The starting design was a 91-residue helical minibinder that lay against a DUF3077 domain-containing protein from Pseudomonas abietaniphila. Every structure and change in binding described here was computed, and none was measured.

Target sequence: MVTLNEEPFLPSAALDAAEKALKNLRSCISPTQALHTSIAVEDTVKGLKLSGVITDEQAKRLYLLFETTLEIMLRDLAGKEDGPRQFP

Starting design: SSEEFEAVLQELNRLVDESARELERAIARLPPYDGEELREIREEMEEIRAAIAELRRAPEPERPPMSIEILMALHRLRRHIADFIEAAEAA

This is the structural model for those sequences.
């Protein structure tokens, strides 16, 4: 379960993009994949900010959400060492 | 396996090198920028390179937690570079 601080006033397109990004992160099977996916997701947030769809504050909150999600994913993936190898 | 670990080390080094190239491309096209912040970013890069060298020498039980810390540092580095570029472009 990803711990979230939802941004209650995101436009629908931004909310949809954020939910898709979280789903992509949660589906990663290796730490390296999770890092690369996180970078791509942050580029999407930057695009939303530059196009004026979200504010600077909303972008900061999304970046924090994704950093927190990445750390949780990395710790979870590393915790699976006794099974099939899935970390860097 | 040692082959998989070596691949991980090579990928980590590649990610740092990619970040360095991104930064260099950006500063070549930016208006005047904060020289102190650039020095901080370069210090972060060197710290990550040193951490990767330490990971290569680390006993196997230490490798997973060290790898996580390096990946998180790479994430923070890329964020820092992006913020630096954004700030310079807004000036």

The binder's third helix supplied most of the interface. Its I68, L71, M72 and L74 covered a hydrophobic surface around target L35, L70 and L74. Further along, binder H75 and R79 engaged target E42, and binder E86 paired with target K49. From the first helix, E11 hydrogen-bonded to target H36 and L15 rested on target L35. Each design below was made from the best binder so far, called the parent.

The R79→Y mutation reduced predicted binding relative to the parent. The arginine had formed a salt bridge with target E42 and leaned against target Y63. No reliable pose emerged for the variant, but tyrosine carries no positive charge, so losing the ion pair was a plausible cause.

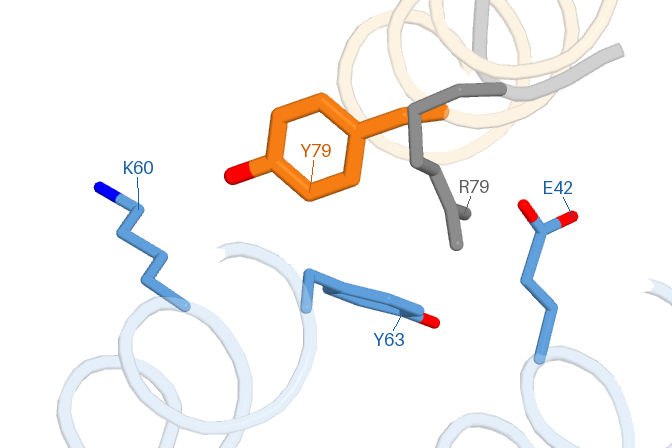
R79→Y near target E42, K60 and Y63, with the old side chain gray, the new one orange and target residues blue. Here and below, any dashes link polar atoms that lie close in one sampled model; the text follows the consensus of the predictions, so the two can differ.

With P64→A, I68→T and R78→F in the third helix, the binder was predicted to roughly match the parent, which was retained. A64 gave up proline's packing on target F87, T68 kept target L74 but lost A78, and F78 lay on target I39 as arginine had. The binder shifted, trading contacts elsewhere, so gains and losses may have cancelled.

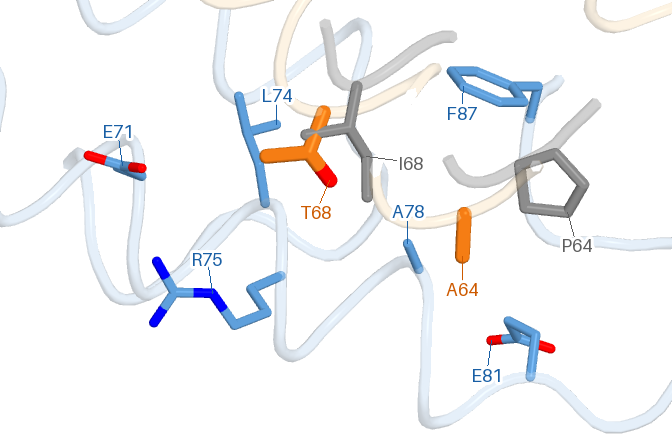
I68→T and P64→A near target L74, R75, A78 and F87.

When R14→H, E69→I and R79→Y were introduced, the modelled complex was far weaker. Binder R14 had only grazed target H36, and binder E69 had no steady partner. The bridge to target E42 was again forfeited, but without a dependable pose the larger drop went unexplained.

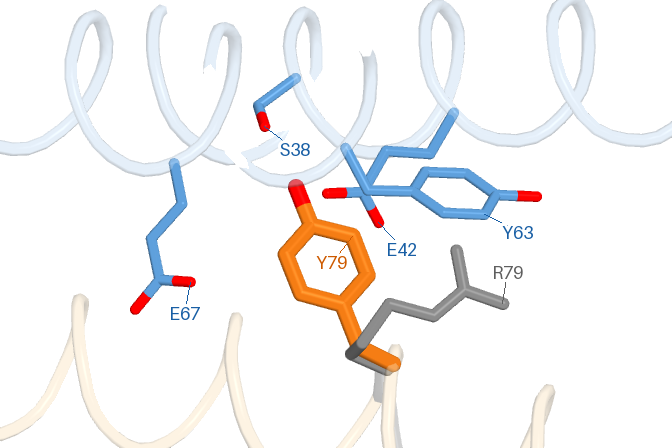
R79→Y laid onto the parent's pose, with target S38, E42, Y63 and E67.

A design combining L15→I, E44→K and R78→W underperformed the parent in the prediction. Binder L15 and R78 had rested on target L35 and I39 respectively, while E44, in the second helix, made no lasting contact. The variant could not be placed with confidence, and no single mutation could be blamed.

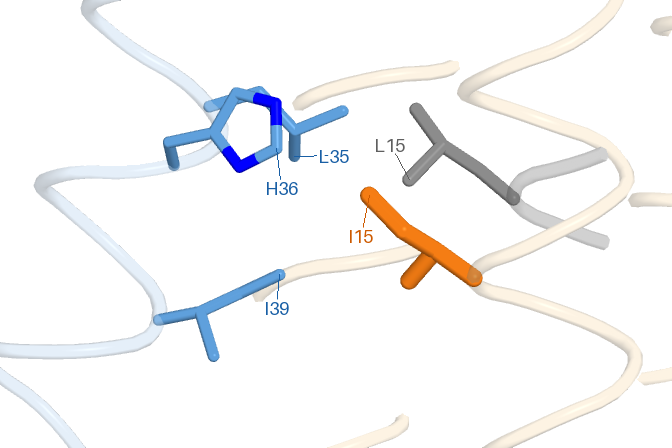
L15→I beside target L35, H36 and I39.

If V8→I, L15→F and E86→P were made, binding would be expected to suffer. In the parent, V8 brushed target P88, L15 sat on target L35, and E86 paired with target K49. Proline removes that charge and tends to disrupt helices, a possible explanation, though the pose was uncertain and the mutations were not separated.

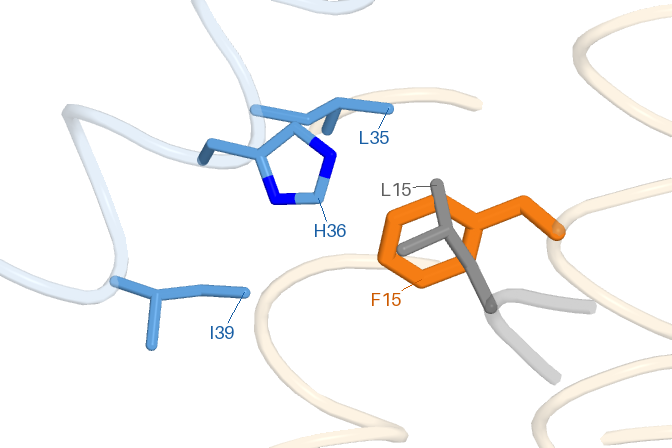
L15→F beside target L35, H36 and I39.

Together, E11→Y, L74→I and R79→E sharply reduced predicted binding. The original residues had contacted target H36, L35 and E42 respectively. No trustworthy pose was found, but a glutamate facing target E42 would plausibly turn attraction into repulsion.

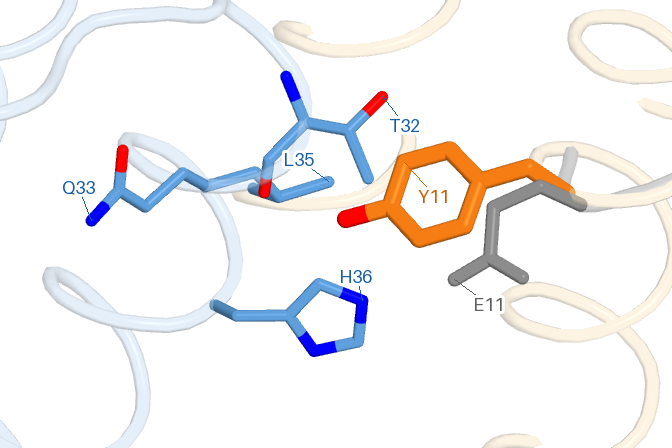
E11→Y laid onto the parent's pose, with target T32, Q33, L35 and H36.

With L15→I alone in place, the binder was predicted to outbind the parent. Isoleucine, which branches closer to the backbone, touched target L35 less than leucine had. However, binder F5 gained target P88, and binder I68 gained target R75 and F87, suggesting that the benefit arose elsewhere in the interface. This design became the parent. The earlier loss involving L15→I probably reflected its companion mutations.

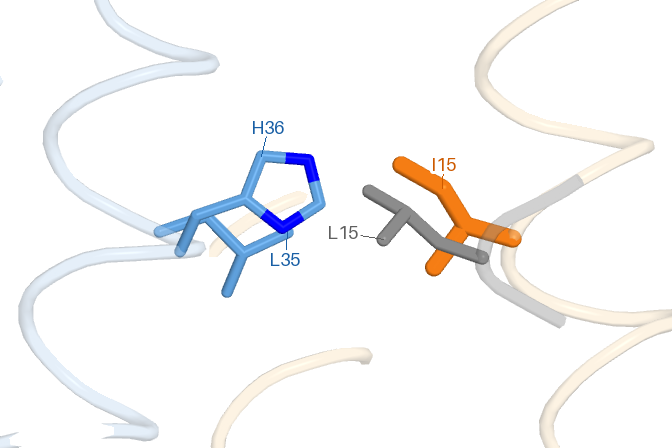
L15→I beside target L35 and H36.

When R78→F was introduced alone, the computed complex was weaker. Phenylalanine reached target L35 and H36 as well as I39, but the binder shifted: its F5 and V8 left target P88, and its S67 left target F87. Extra local packing apparently came at the expense of the target's C-terminal loop.

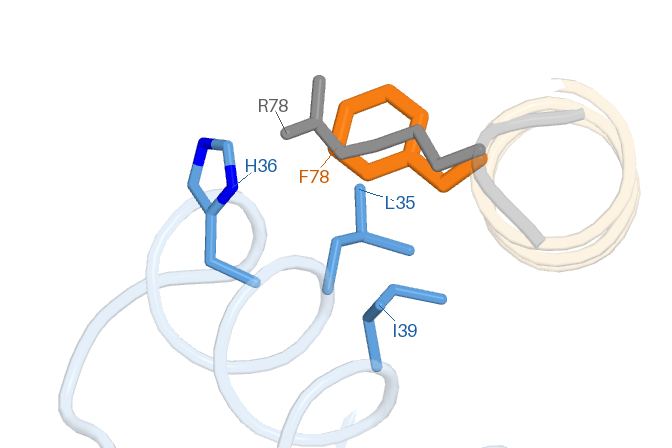
R78→F with target L35, H36 and I39, the old binder laid onto the new pose.

The S67→G design fell short of the parent in predicted binding. Serine, in the third helix, had nestled against target F87 and P88. Glycine scarcely reached target F87, and binder I68 lost that residue too. Binder P64 picked up target Q86, but this seemed not to compensate for the missing side chain.

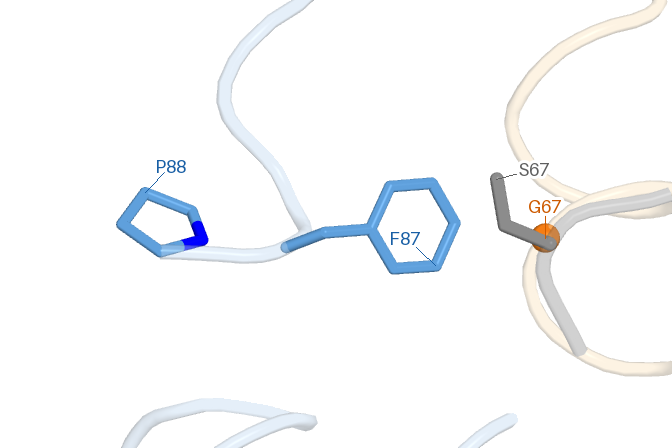
S67→G beside target F87 and P88.

If R63→K, M72→L and L74→V were made, binding would be expected to stay about the same. K63 lost arginine's contact with target P88, and the shorter V74 no longer reached target L35. Binder L72 retained target L70, E71 and L74, though not E67. The pose shifted, and the contacts did not explain why these losses were tolerated. The parent was kept.

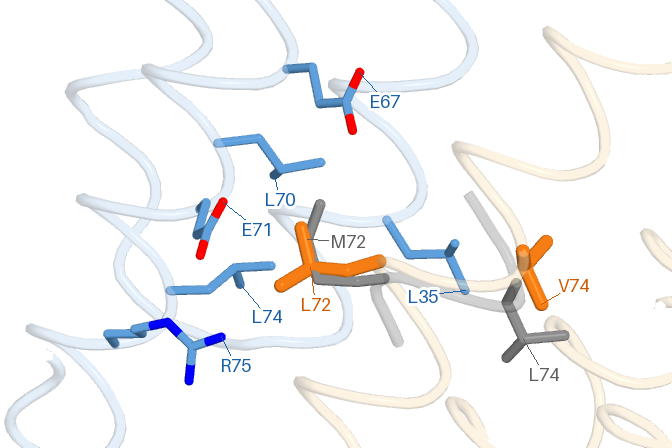
M72→L and L74→V near target L35, L70, E71 and L74.

The variant carrying V8→A, R79→K and E86→A lowered predicted binding. The alanines gave up packing on target P88 and the salt bridge to target K49. Binder R79 had bridged to target E42 and hydrogen-bonded to target Y63, whereas lysine only skimmed target E42 and E67. Charge alone may not replace arginine's reach and branched tip, although the alanines and a shifted pose confounded that reading.

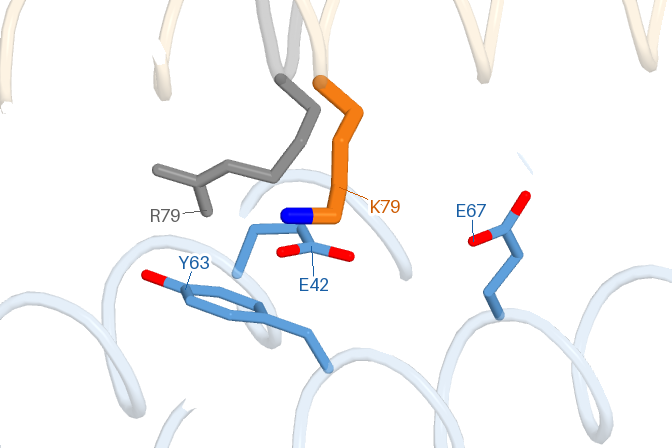
R79→K near target E42, Y63 and E67.

With V8→T, H75→N and R78→F in place, the binder was predicted to outbind the parent by a wide margin. T8 stayed on target P88 and F78 on target I39. N75 kept histidine's hydrogen bond to target E42, added one to target S38, and fitted against target L35 and L70. Binder R79 and D83 gained salt bridges to target E67 and K46 respectively, although R79 lost its hydrogen bond to target Y63.

A compact amide that both donates and accepts hydrogen bonds plausibly suited this site. Still, H75→N was never isolated, and R78→F alone had been unfavorable, so the credit belonged to the combination. All three were carried forward in the new parent.

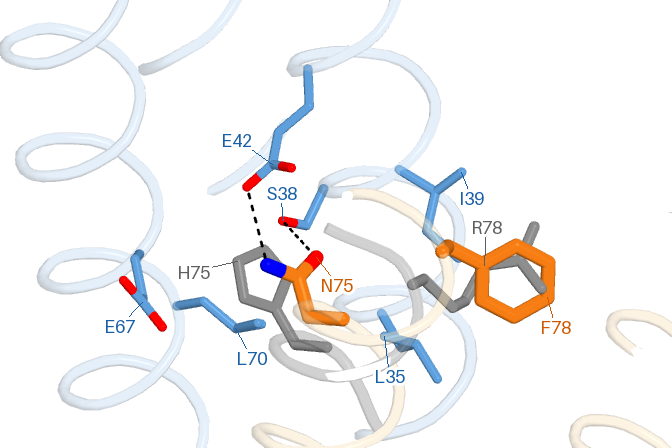
H75→N and R78→F near target L35, S38, I39, E42 and L70.

When P64→A was introduced, the modelled complex was about as tight as before, and the parent stood. Proline had no steady target contact in this parent, and alanine only grazed target A78 and F87, so little seemed to be at stake.

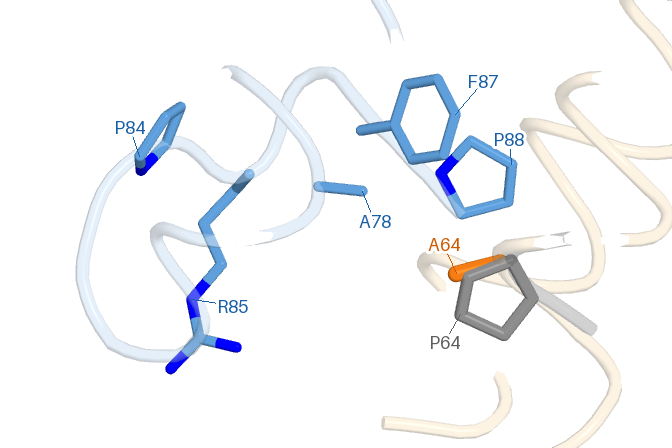
P64→A near target A78, P84, F87 and P88.

A design with E18→H, S67→I and M72→Y fell far below the parent in predicted binding. Binder E18 had lightly touched target H36, S67 had met target F87, and M72 had stretched across target E67, L70, E71 and L74. Bulkier side chains at 67 and 72 may have crowded the interface, but there was no reliable pose to confirm it.

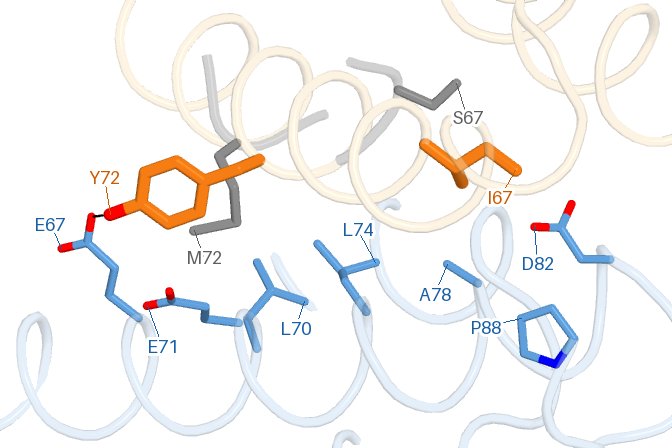
M72→Y and S67→I near target E67, L70, E71, L74 and P88.

If I68→V were made, binding would be expected to weaken greatly. Valine still touched target L74 and R75, yet binder E11 lost target T32, and binder I15 and N75 both lost target L35. Removing one carbon may have altered how the helices seated. Since I68→T had been tolerated alongside other mutations in the starting design, this sensitivity probably depended on context.

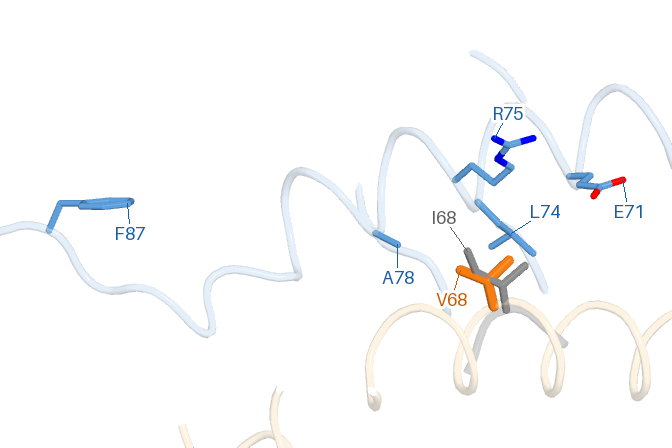
I68→V near target L74, R75, A78 and F87.

The D83→A mutation reduced predicted binding relative to the parent. Aspartate, late in the third helix, had formed a salt bridge with target K46, while alanine found no steady partner. This single change suggested that the ion pair contributed to the interface.

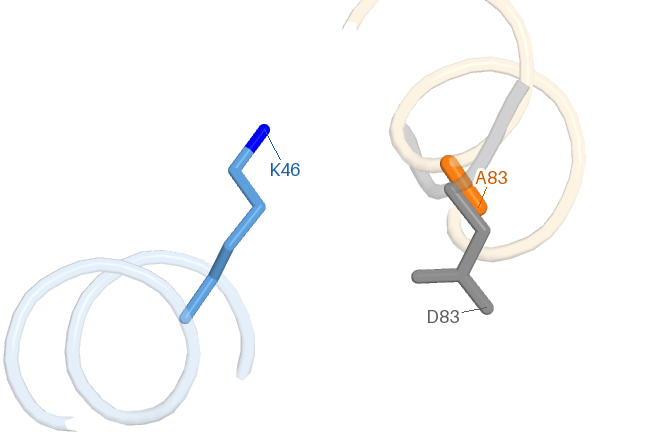
D83→A beside target K46.

The best design overall carried V8→T, L15→I, H75→N and R78→F. Its interface was confidently modelled, and its predicted binding was far better than that of the starting design.

Final design: SSEEFEATLQELNRIVDESARELERAIARLPPYDGEELREIREEMEEIRAAIAELRRAPEPERPPMSIEILMALNRLFRHIADFIEAAEAA

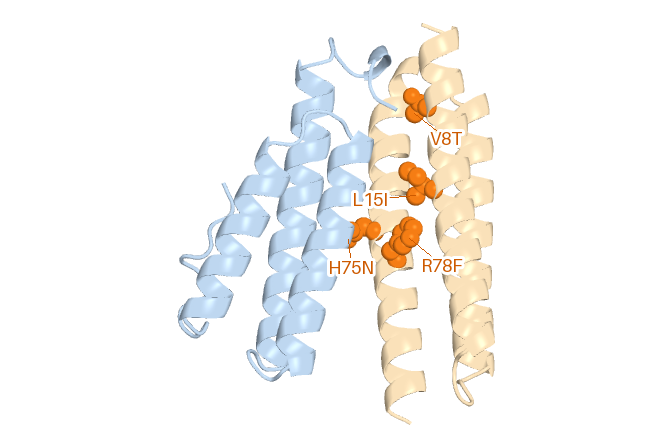
The final complex, with the target pale blue, the binder pale orange and side chains that differ from the start as orange spheres.

For this target, the predictions favored a third helix with a hydrophobic stretch followed by a charged one. Binder I68, L71, M72 and L74 covered the surface around target L35, L70 and L74, with isoleucine preferred to valine at 68, although leucine at 72 and valine at 74 were tolerated in one combination. Binder I15 supported this patch, while the small T8 and S67 met target P88 and F87. A compact hydrogen-bonding N75, facing target S38 and E42, was favored in company with T8 and F78. The charged stretch called for arginine at 79 opposite target E42 and E67, and acidic residues at 83 and, less certainly, 86 opposite target K46 and K49.

The predictions disfavored replacing binder R79, stripping the side chain from 67 or the charge from 83, and adding phenylalanine at 78 alone. Combinations that put bulk at 67 and 72, or proline at 86, also fared poorly.